# Reshaping a minibinder against lysozyme

The target is lysozyme, an enzyme that cleaves bacterial cell walls; the chain shown may be only one domain of it.

Target sequence: MADAGMDVLRLAGEVLRDTDDAAAAAHRFEALASWVFNLGATNLSSSTMLKRIKEKRWEDAAREMLRWDKATVDGVKKTLPGLTKRRQSEAHYFLTGEVVIF

The site is mostly helical. The target's M6, L9, A22, A25, A26 and F29 form a nonpolar surface, bordered by charged R17 and E30, with Y93 and the loop residue V99 to one side.

A 78-residue minibinder meets this site mainly with its helices 3 and 4.

Starting binder: QSEELIRRFEKIASKSEEELAKELYNIAKSQSQEALSKFMVYLFDQYFESSDEEEKEKLRKALIIVAKVRKKKAEASQ

Here is the predicted structure of the unmutated complex.
Amino acid sequence: MADAGMDVLRLAGEVLRDTDDAAAAAHRFEALASWVFNLGATNLSSSTMLKRIKEKRWEDAAREMLRWDKATVDGVKKTLPGLTKRRQSEAHYFLTGEVVIF
Amino acid sequence: QSEELIRRFEKIASKSEEELAKELYNIAKSQSQEALSKFMVYLFDQYFESSDEEEKEKLRKALIIVAKVRKKKAEASQ
């Protein structure tokens, strides 16, 4: 978690803190840290998700977060329901600050 | 209130990372979501203004601690 927080600060921190909405800055940081903890900084750094974040297109960024719900199982990349639910919770929290378990 | 949280944080900021983590967690548990959110923005600002890597690491860990407390409070309001 600490390493994920550093990665989020490095990659997105300036745009996250550039706001008058402290609650939104907080829950966006928190959602991104959760996402990076699970998926890694390399995935964030090269993602369309990060581009949308830097443009402050928050709904589009959340939409991109949802796409990261696959893992390789026996050599095949598959959507995993547990990952989909985690991404949904992360995206909802990113936008609203509310915790919903899907 | 965010100003009070900043003052309490500054009193413990010189402590070891382990001691800071324990004390900050306990302080943060008693704070409102609004106060914690404003405090996180303060921590963001201090992080980006600092050129001291040891200080930046303490600020980053403080951010994570506050984030965990905030999320726990948000879960409790379900």
């Amino acid at each position: 978690m600490a390493d994920a927080g550093m990665d989020v600060l490095r990659l997105a921190g300036e745009v996250l803190r550039d706001t008058d909405d402290a609650a939104a800055a907080a829950h966006r940081f928190e959602a991104l840290a959760s996402w990076v903890f699970n998926l890694g900084a390399t995935n964030l750094s090269s993602s369309t998700m990060l581009k949308r974040i830097k443009e402050k297109r928050w709904e589009d960024a959340a939409r991109e977060m949802l796409r990261w719900d696959k893992a390789t199982v026996d050599g095949v990349k598959k959507t995993l329901p547990g990952l989909t639910k985690r991404r949904q919770s992360e995206a909802h929290y990113f936008l609203t600050g509310e915790v919903v378990i899907f | 209130q965010s100003e009070e949280l900043i003052r309490r944080f500054e009193k413990i900021a010189s402590k070891s990372e382990e001691e800071l983590a324990k004390e900050l967690y306990n302080i943060a548990k008693s704070q409102s979501q609004e106060a914690l959110s404003k405090f996180m923005v303060y921590l963001f600002d201090q992080y980006f203004e600092s050129s001291d890597e040891e200080e930046k690491e303490k600020l980053r860990k403080a951010l994570i601690i506050v984030a965990k407390v905030r999320k726990k409070k948000a879960e409790a309001s379900q």

All structures and binding effects described here are computed predictions, not laboratory measurements. Each design carries one or more replacements in the binder and is compared with the reference, the best design so far, which is initially the starting binder.

## Design 1: D45G + E75G

What happens when two acidic residues become glycine?

Result: The design ranks about the same, and the reference stays. Binder D45 loses its salt bridge to target R17, and position 75 no longer rests against target V99. The binder also sits differently, so the tie does not show that these contacts are dispensable in the original pose.

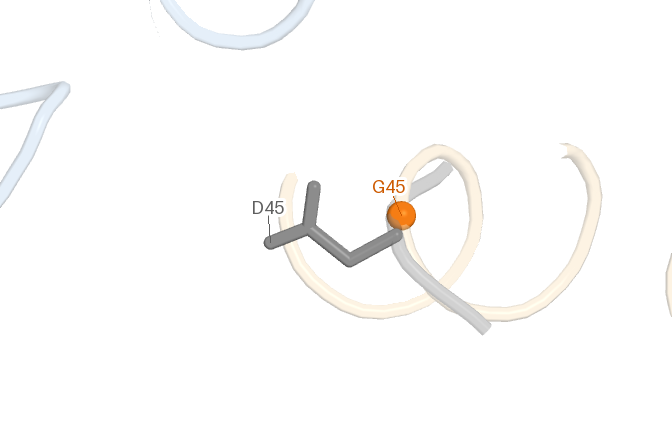
D45G with the old binder laid onto the new pose, where no target residue is near enough to draw; close-ups show old side chains in gray, new ones in orange and target residues in blue. The close-ups each come from a single predicted structure, whose polar contacts are dashed; the text follows the consensus of the predictions, so the two can differ.

## Design 2: F44Y + L63F

How does the binder respond to larger side chains on helices 3 and 4?

Result: It is far less likely to bind, by the model, which cannot place it reliably. In the reference, binder F44 lies against target L9, R17, A25 and F29, while binder L63 shares L9 and F29. An added hydroxyl and an added ring may overfill this nonpolar patch, though their effects cannot be separated.

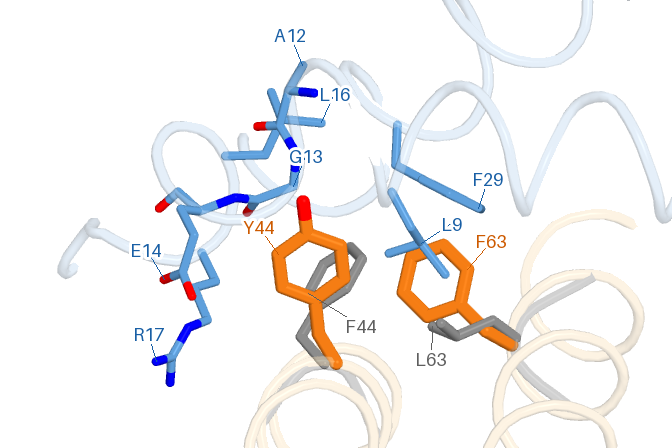
F44Y + L63F laid onto the reference pose, near target L9, R17 and F29.

## Design 3: S37T

What does an extra methyl group do on helix 3?

Result: The design ranks worse. Binder S37 sits against target A22, whereas threonine, in a changed pose, meets target F29 and E30 and hydrogen-bonds to E30. The branched side chain may fit poorly beside A22.

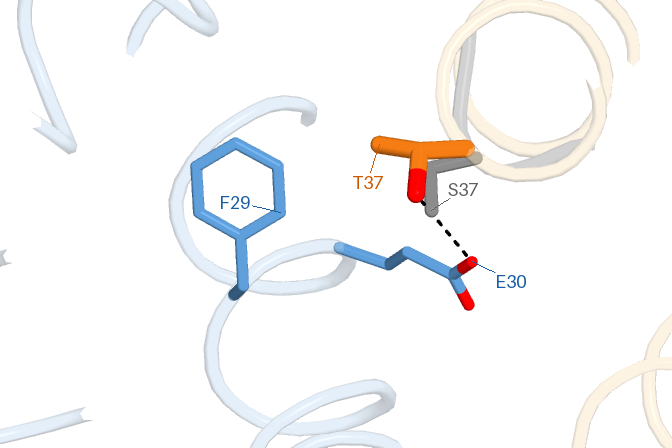
S37T with the old binder laid onto the new pose, beside target F29 and E30.

## Design 4: S37F

What about an aromatic ring at the same position?

Result: The replacement is predicted to destabilize the complex greatly, and no dependable pose emerges. Together with the threonine result, this suggests that the spot facing target A22 has room only for a small side chain.

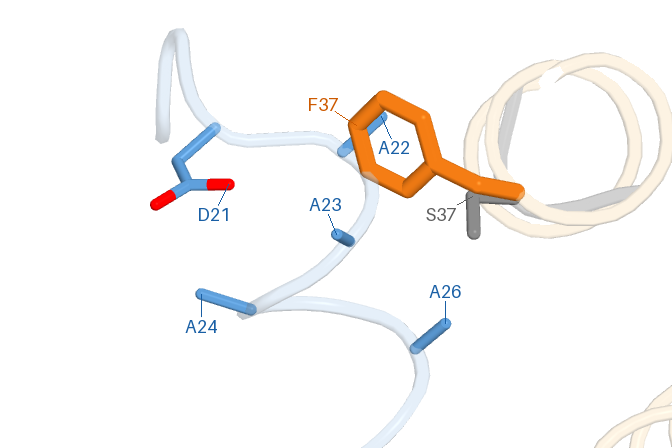
S37F laid onto the reference pose, near target A22, A23 and A26.

## Design 5: E75H

How does histidine compare with glutamate late in helix 4?

Result: The modelled interaction gets weaker. Binder E75 leans on target V99, but histidine finds no lasting partner. That loss is an incomplete explanation, since design 1 also gives up this contact and ties, albeit in another pose.

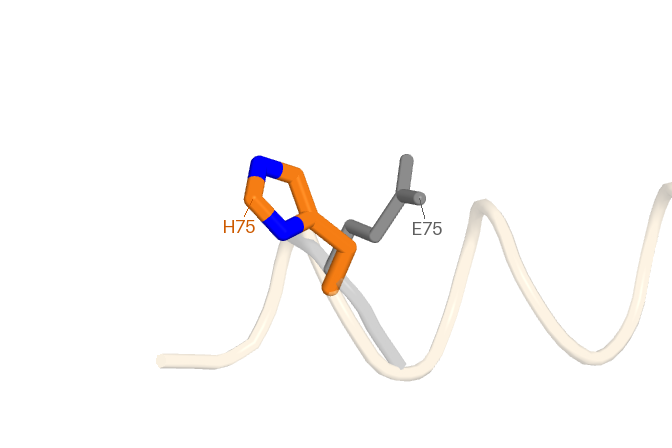
E75H with the old binder laid onto the new pose, with no target residue near enough to draw.

## Design 6: F44D + R60I

What follows from trading a ring for an acid, and an arginine for isoleucine?

Result: This design is expected to be a much weaker binder, and its placement is uncertain. Aspartate puts a charge where binder F44 covers target L9 and F29, which is probably costly. Isoleucine also cannot reproduce the hydrogen bond from the binder's R60 side chain to the backbone of target A2. Neither replacement is tested alone.

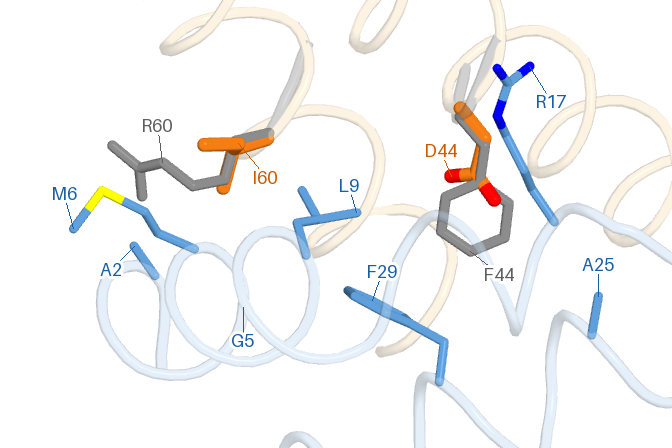
F44D + R60I laid onto the reference pose, near target A2, M6, L9, R17 and F29.

## Design 7: A67E

What does a new negative charge do in the middle of helix 4?

Result: The ranking is essentially unchanged, so the reference is kept. Binder A67 nestles against target F29 and E30. In a different pose, glutamate instead meets target E98 and V99, hydrogen-bonding to the V99 backbone. Repulsion from E30 may encourage the move.

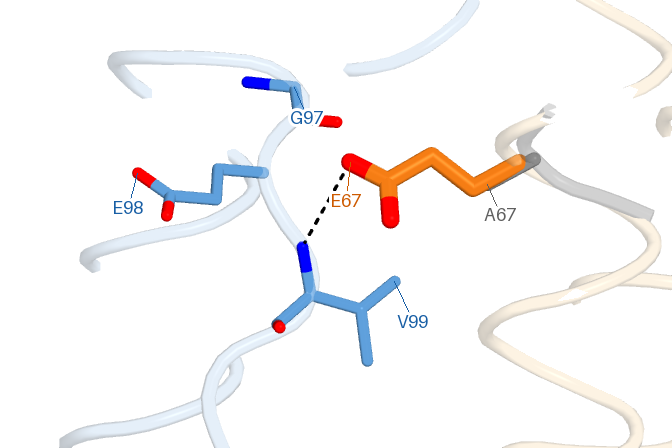
A67E with the old binder laid onto the new pose, beside target G97, E98 and V99.

## Design 8: V41D + A74E

How does the binder fare with acids in place of two small nonpolar residues?

Result: It ranks far worse, with no trustworthy pose. Binder V41 covers target A22, while binder A74 only grazes target Y93, G97 and V99. Burying aspartate against an alanine is a plausible penalty, but the glutamate may contribute too.

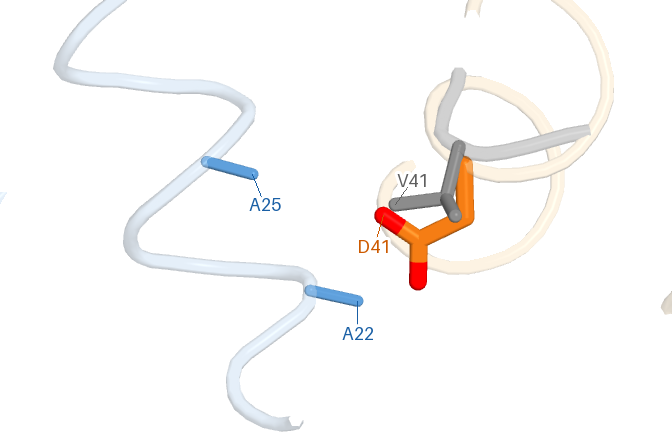
V41D laid onto the reference pose, near target A22 and A25.

## Design 9: K38I + F48M

What is the effect of isoleucine and methionine together on helix 3?

Result: The modelled interaction gets much weaker, and the binder has no settled position. Binder K38 merely brushes target A22, but F48 spreads across target L9, G13, E14 and R17. Glycine leaves a shallow surface that suits a flat ring, so flexible methionine is the likelier cause, though this is not isolated.

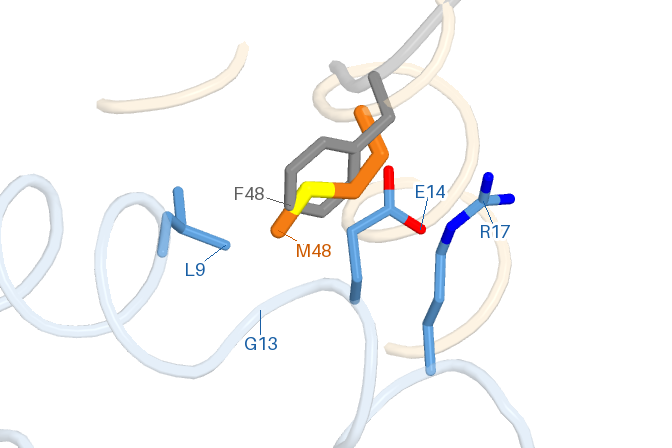
F48M laid onto the reference pose, near target L9, G13, E14 and R17.

## Design 10: R60A + A67R

What if an arginine and an alanine swap places on helix 4?

Result: The swap is predicted to destabilize the complex. Binder A60 keeps contact with target M6 but lets go of A2 and L9. Binder R67 retains target F29 and E30 and reaches A33, without forming a salt bridge. Binder I64 gains target D3, while E75 and Q78 both leave target V99. The long arginine may nudge the helix end away.

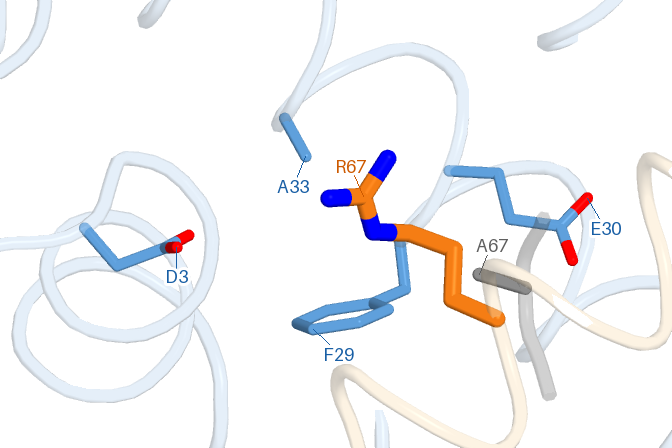
A67R with target D3, F29, E30 and A33.

## Design 11: M40R + K71R

How do two new arginines affect the design?

Result: By the model, it is far less likely to bind, and no reliable arrangement appears. Binder M40 lies on target A26 and F29, nonpolar neighbors that offer little to a charged group. K71R keeps the charge facing target Y93 and looks milder, but either replacement could matter.

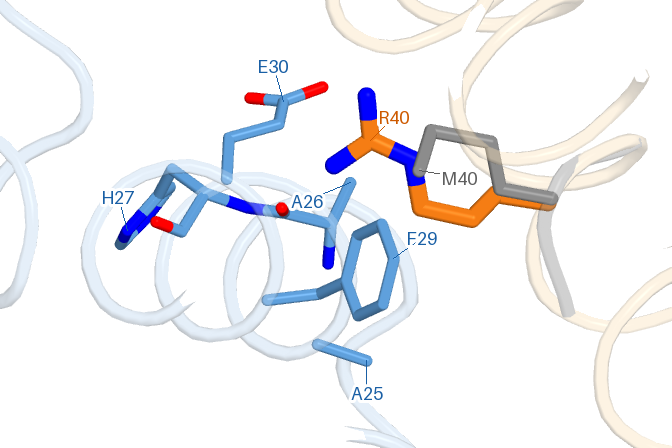
M40R laid onto the reference pose, near target A26, F29 and E30.

## Design 12: V41I + F44Y

What comes of slightly enlarging two residues on helix 3?

Result: The design ranks worse. The pose changes: binder position 41 moves from target A22 to F29 and A33, and position 44 abandons the patch around target L9 for Y93. Both designs containing F44Y lose the original pose, hinting that the hydroxyl is unwelcome, although each has a second replacement.

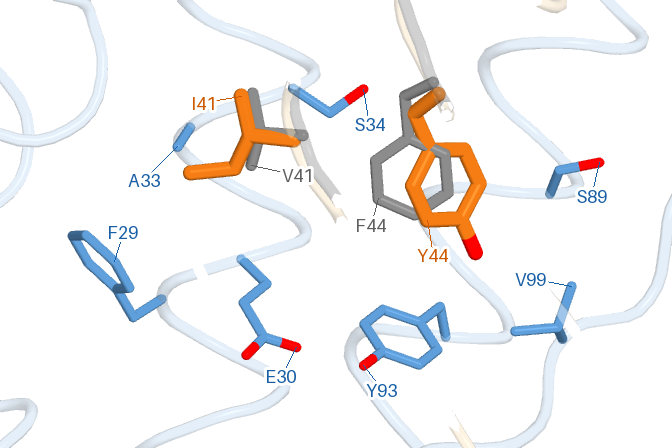
V41I + F44Y with the old binder laid onto the new pose, near target F29, A33 and Y93.

## Design 13: Q78F

What does phenylalanine do at the binder's C-terminus?

Result: A much weaker binder is expected, and the model cannot settle on a pose. Binder Q78 touches target V99 and hydrogen-bonds to its backbone. A ring lacks glutamine's polar group, but this peripheral contact hardly explains so large a drop.

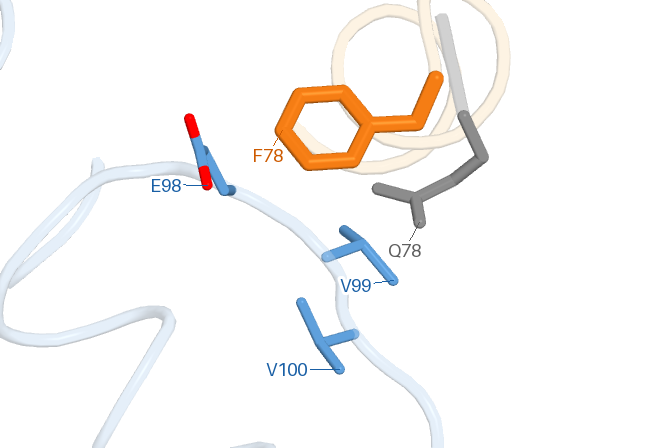
Q78F laid onto the reference pose, near target E98, V99 and V100.

## Design 14: A67Y

How does tyrosine compare with alanine on helix 4?

Result: It is predicted to destabilize the complex severely, leaving the pose in doubt. Binder A67 sits close against target F29 and E30. A rigid ring probably cannot fit there, whereas flexible arginine can bend toward A33 and glutamate is accommodated in another pose.

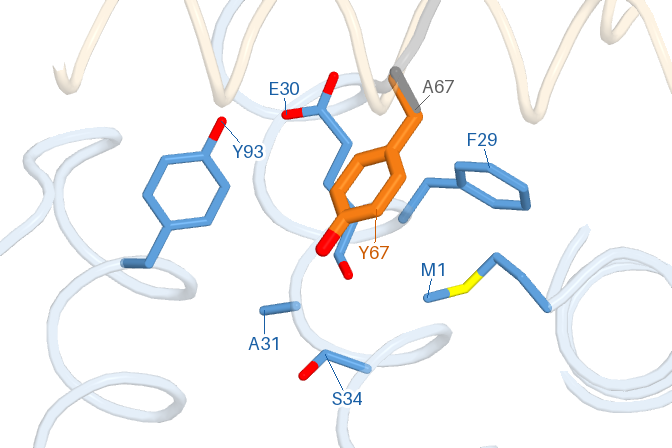
A67Y laid onto the reference pose, near target F29, E30 and Y93.

## Design 15: K68R

What happens when one positive side chain replaces another?

Result: The design ranks far better and becomes the reference, so K68R is carried forward. Binder K68 only skims target M1, and arginine has no persistent target contact in this design. The contacts do not explain the gain; an effect on the binder's own helix is one possibility.

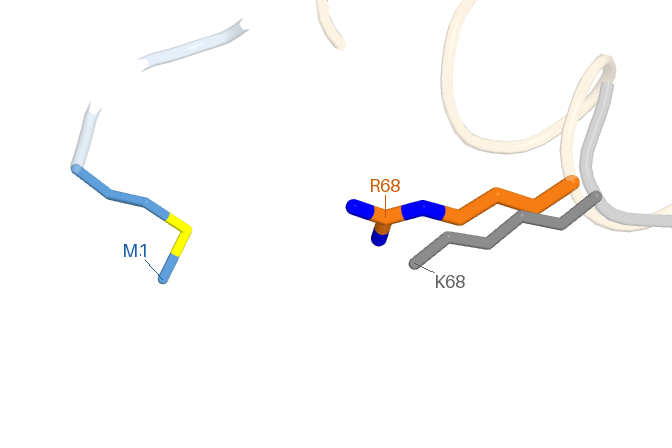
K68R beside target M1.

## Design 16: L63W + R70Y

What do two aromatic residues do on helix 4?

Result: The modelled interaction becomes far weaker, with no credible pose. Binder L63 fits against target L9 and F29, where tryptophan may be too bulky. Binder R70 lies along target A26 and forms a salt bridge with E30, which neutral tyrosine cannot make. The separate costs are unknown.

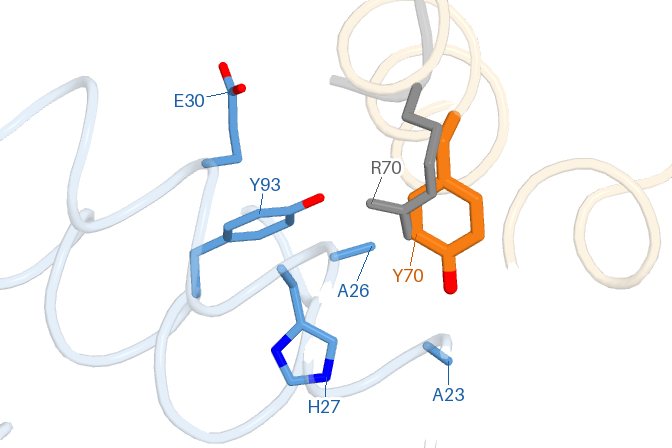
R70Y with target A26, H27, E30 and Y93.

## Design 17: K11G + R70H

How does the binder respond to glycine on helix 1 and histidine on helix 4?

Result: The model finds it less likely to bind. Binder position 11 stays clear of the target. H70 keeps target A26 and hydrogen-bonds to Y93, but the salt bridge to E30 disappears. Binder E49 gains a salt bridge to target R17, and K71 and Q78 meet target E30 and E98, respectively. The lost charge pair may outweigh these gains, or glycine may loosen helix 1.

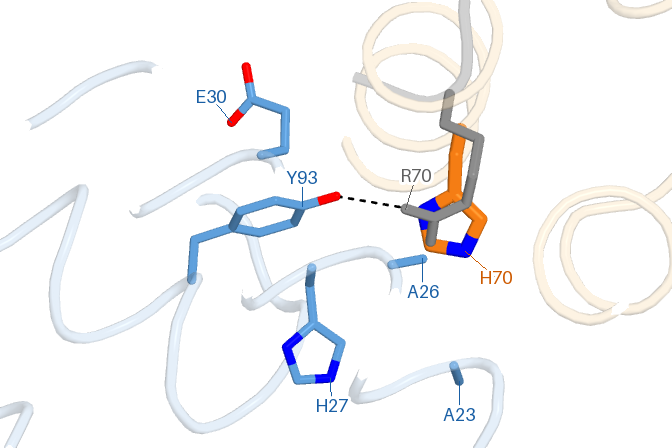
R70H with target A26, H27, E30 and Y93.

## Design 18: D45L + L63Q

What if a charged position turns nonpolar and a nonpolar one turns polar?

Result: The design ranks much worse and cannot be positioned with confidence. Leucine cannot keep binder D45's salt bridge to target R17, and glutamine brings an amide against target L9 and F29. Since design 1 ties without that salt bridge, L63Q is the stronger suspect, though it is not tested alone.

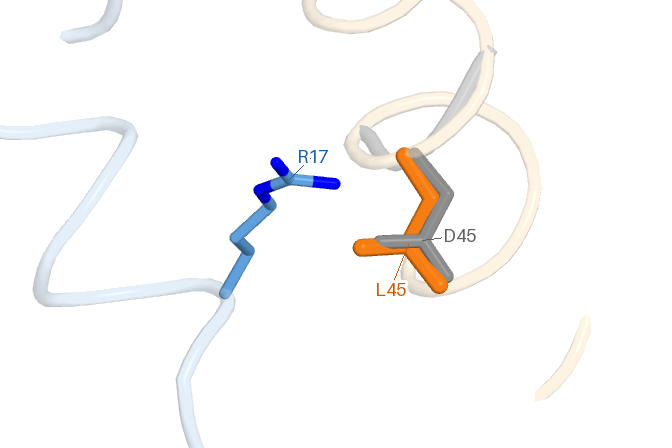
D45L laid onto the reference pose, beside target R17.

## Design 19: R60G + A67S

What is the effect of glycine and serine together on helix 4?

Result: This design is expected to be a much stronger binder and becomes the reference. In the previous reference, binder R60 rests on target M6; glycine only brushes M6 and L9. Binder S67 keeps alanine's contacts with target F29 and E30. Binder I64 shifts from target F29 to M6, R70 gains a hydrogen bond to target Y93, and K71 reaches target E30. Helix 4 may seat more closely, but neither replacement can take the credit alone.

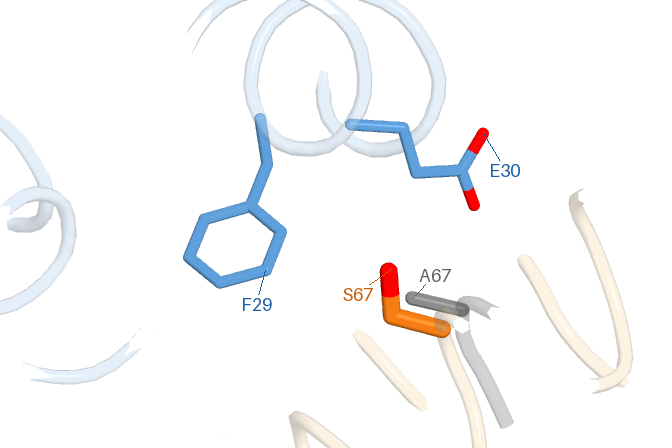
A67S beside target F29 and E30.

## The final design

The best design overall carries R60G + A67S + K68R. It ranks far better than the start, and its predicted interface is confident. Here binder R68 does lie against target M1, and I64 covers target A2, G5 and M6.

Final binder: QSEELIRRFEKIASKSEEELAKELYNIAKSQSQEALSKFMVYLFDQYFESSDEEEKEKLGKALIIVSRVRKKKAEASQ

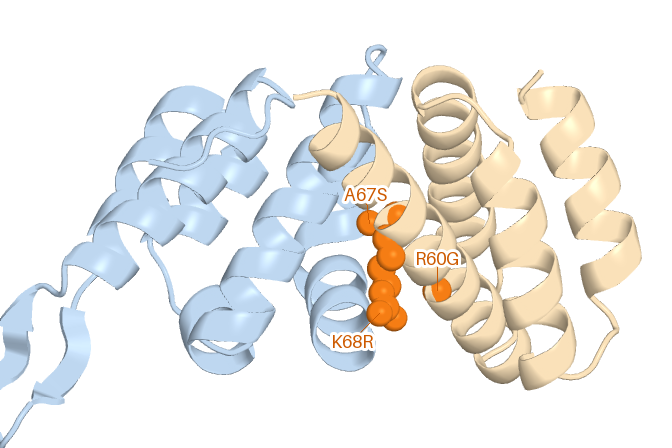
The whole final complex, with the target pale blue, the binder pale orange and the side chains that differ from the start as orange spheres.

## What this target wants from a binder

The predictions favor a nonpolar center that matches the target's shape. Binder F44 and L63 cover target L9 and F29, Y47 adds to L9, F48 lies flat over G13, and M40 and V41 meet A26 and A22. Designs with charged, polar or bulkier residues at 40, 41, 44 or 63, or methionine at 48, all rank lower, though always with a second replacement.

Around that center, the favored design pairs opposite charges: binder R70 with target E30 and, with less evidence of need, binder D45 with target R17. Binder K71 and E75 extend the interface to target Y93 and V99. Arginine at 68 is the one gain isolated by a single replacement, although its cause is unclear.

The predictions also favor small side chains at close approaches: serine at binder 37, and serine at 67 together with glycine at 60. They argue against threonine at 37, histidine at 75, and aromatic rings at 37, 67 or 78.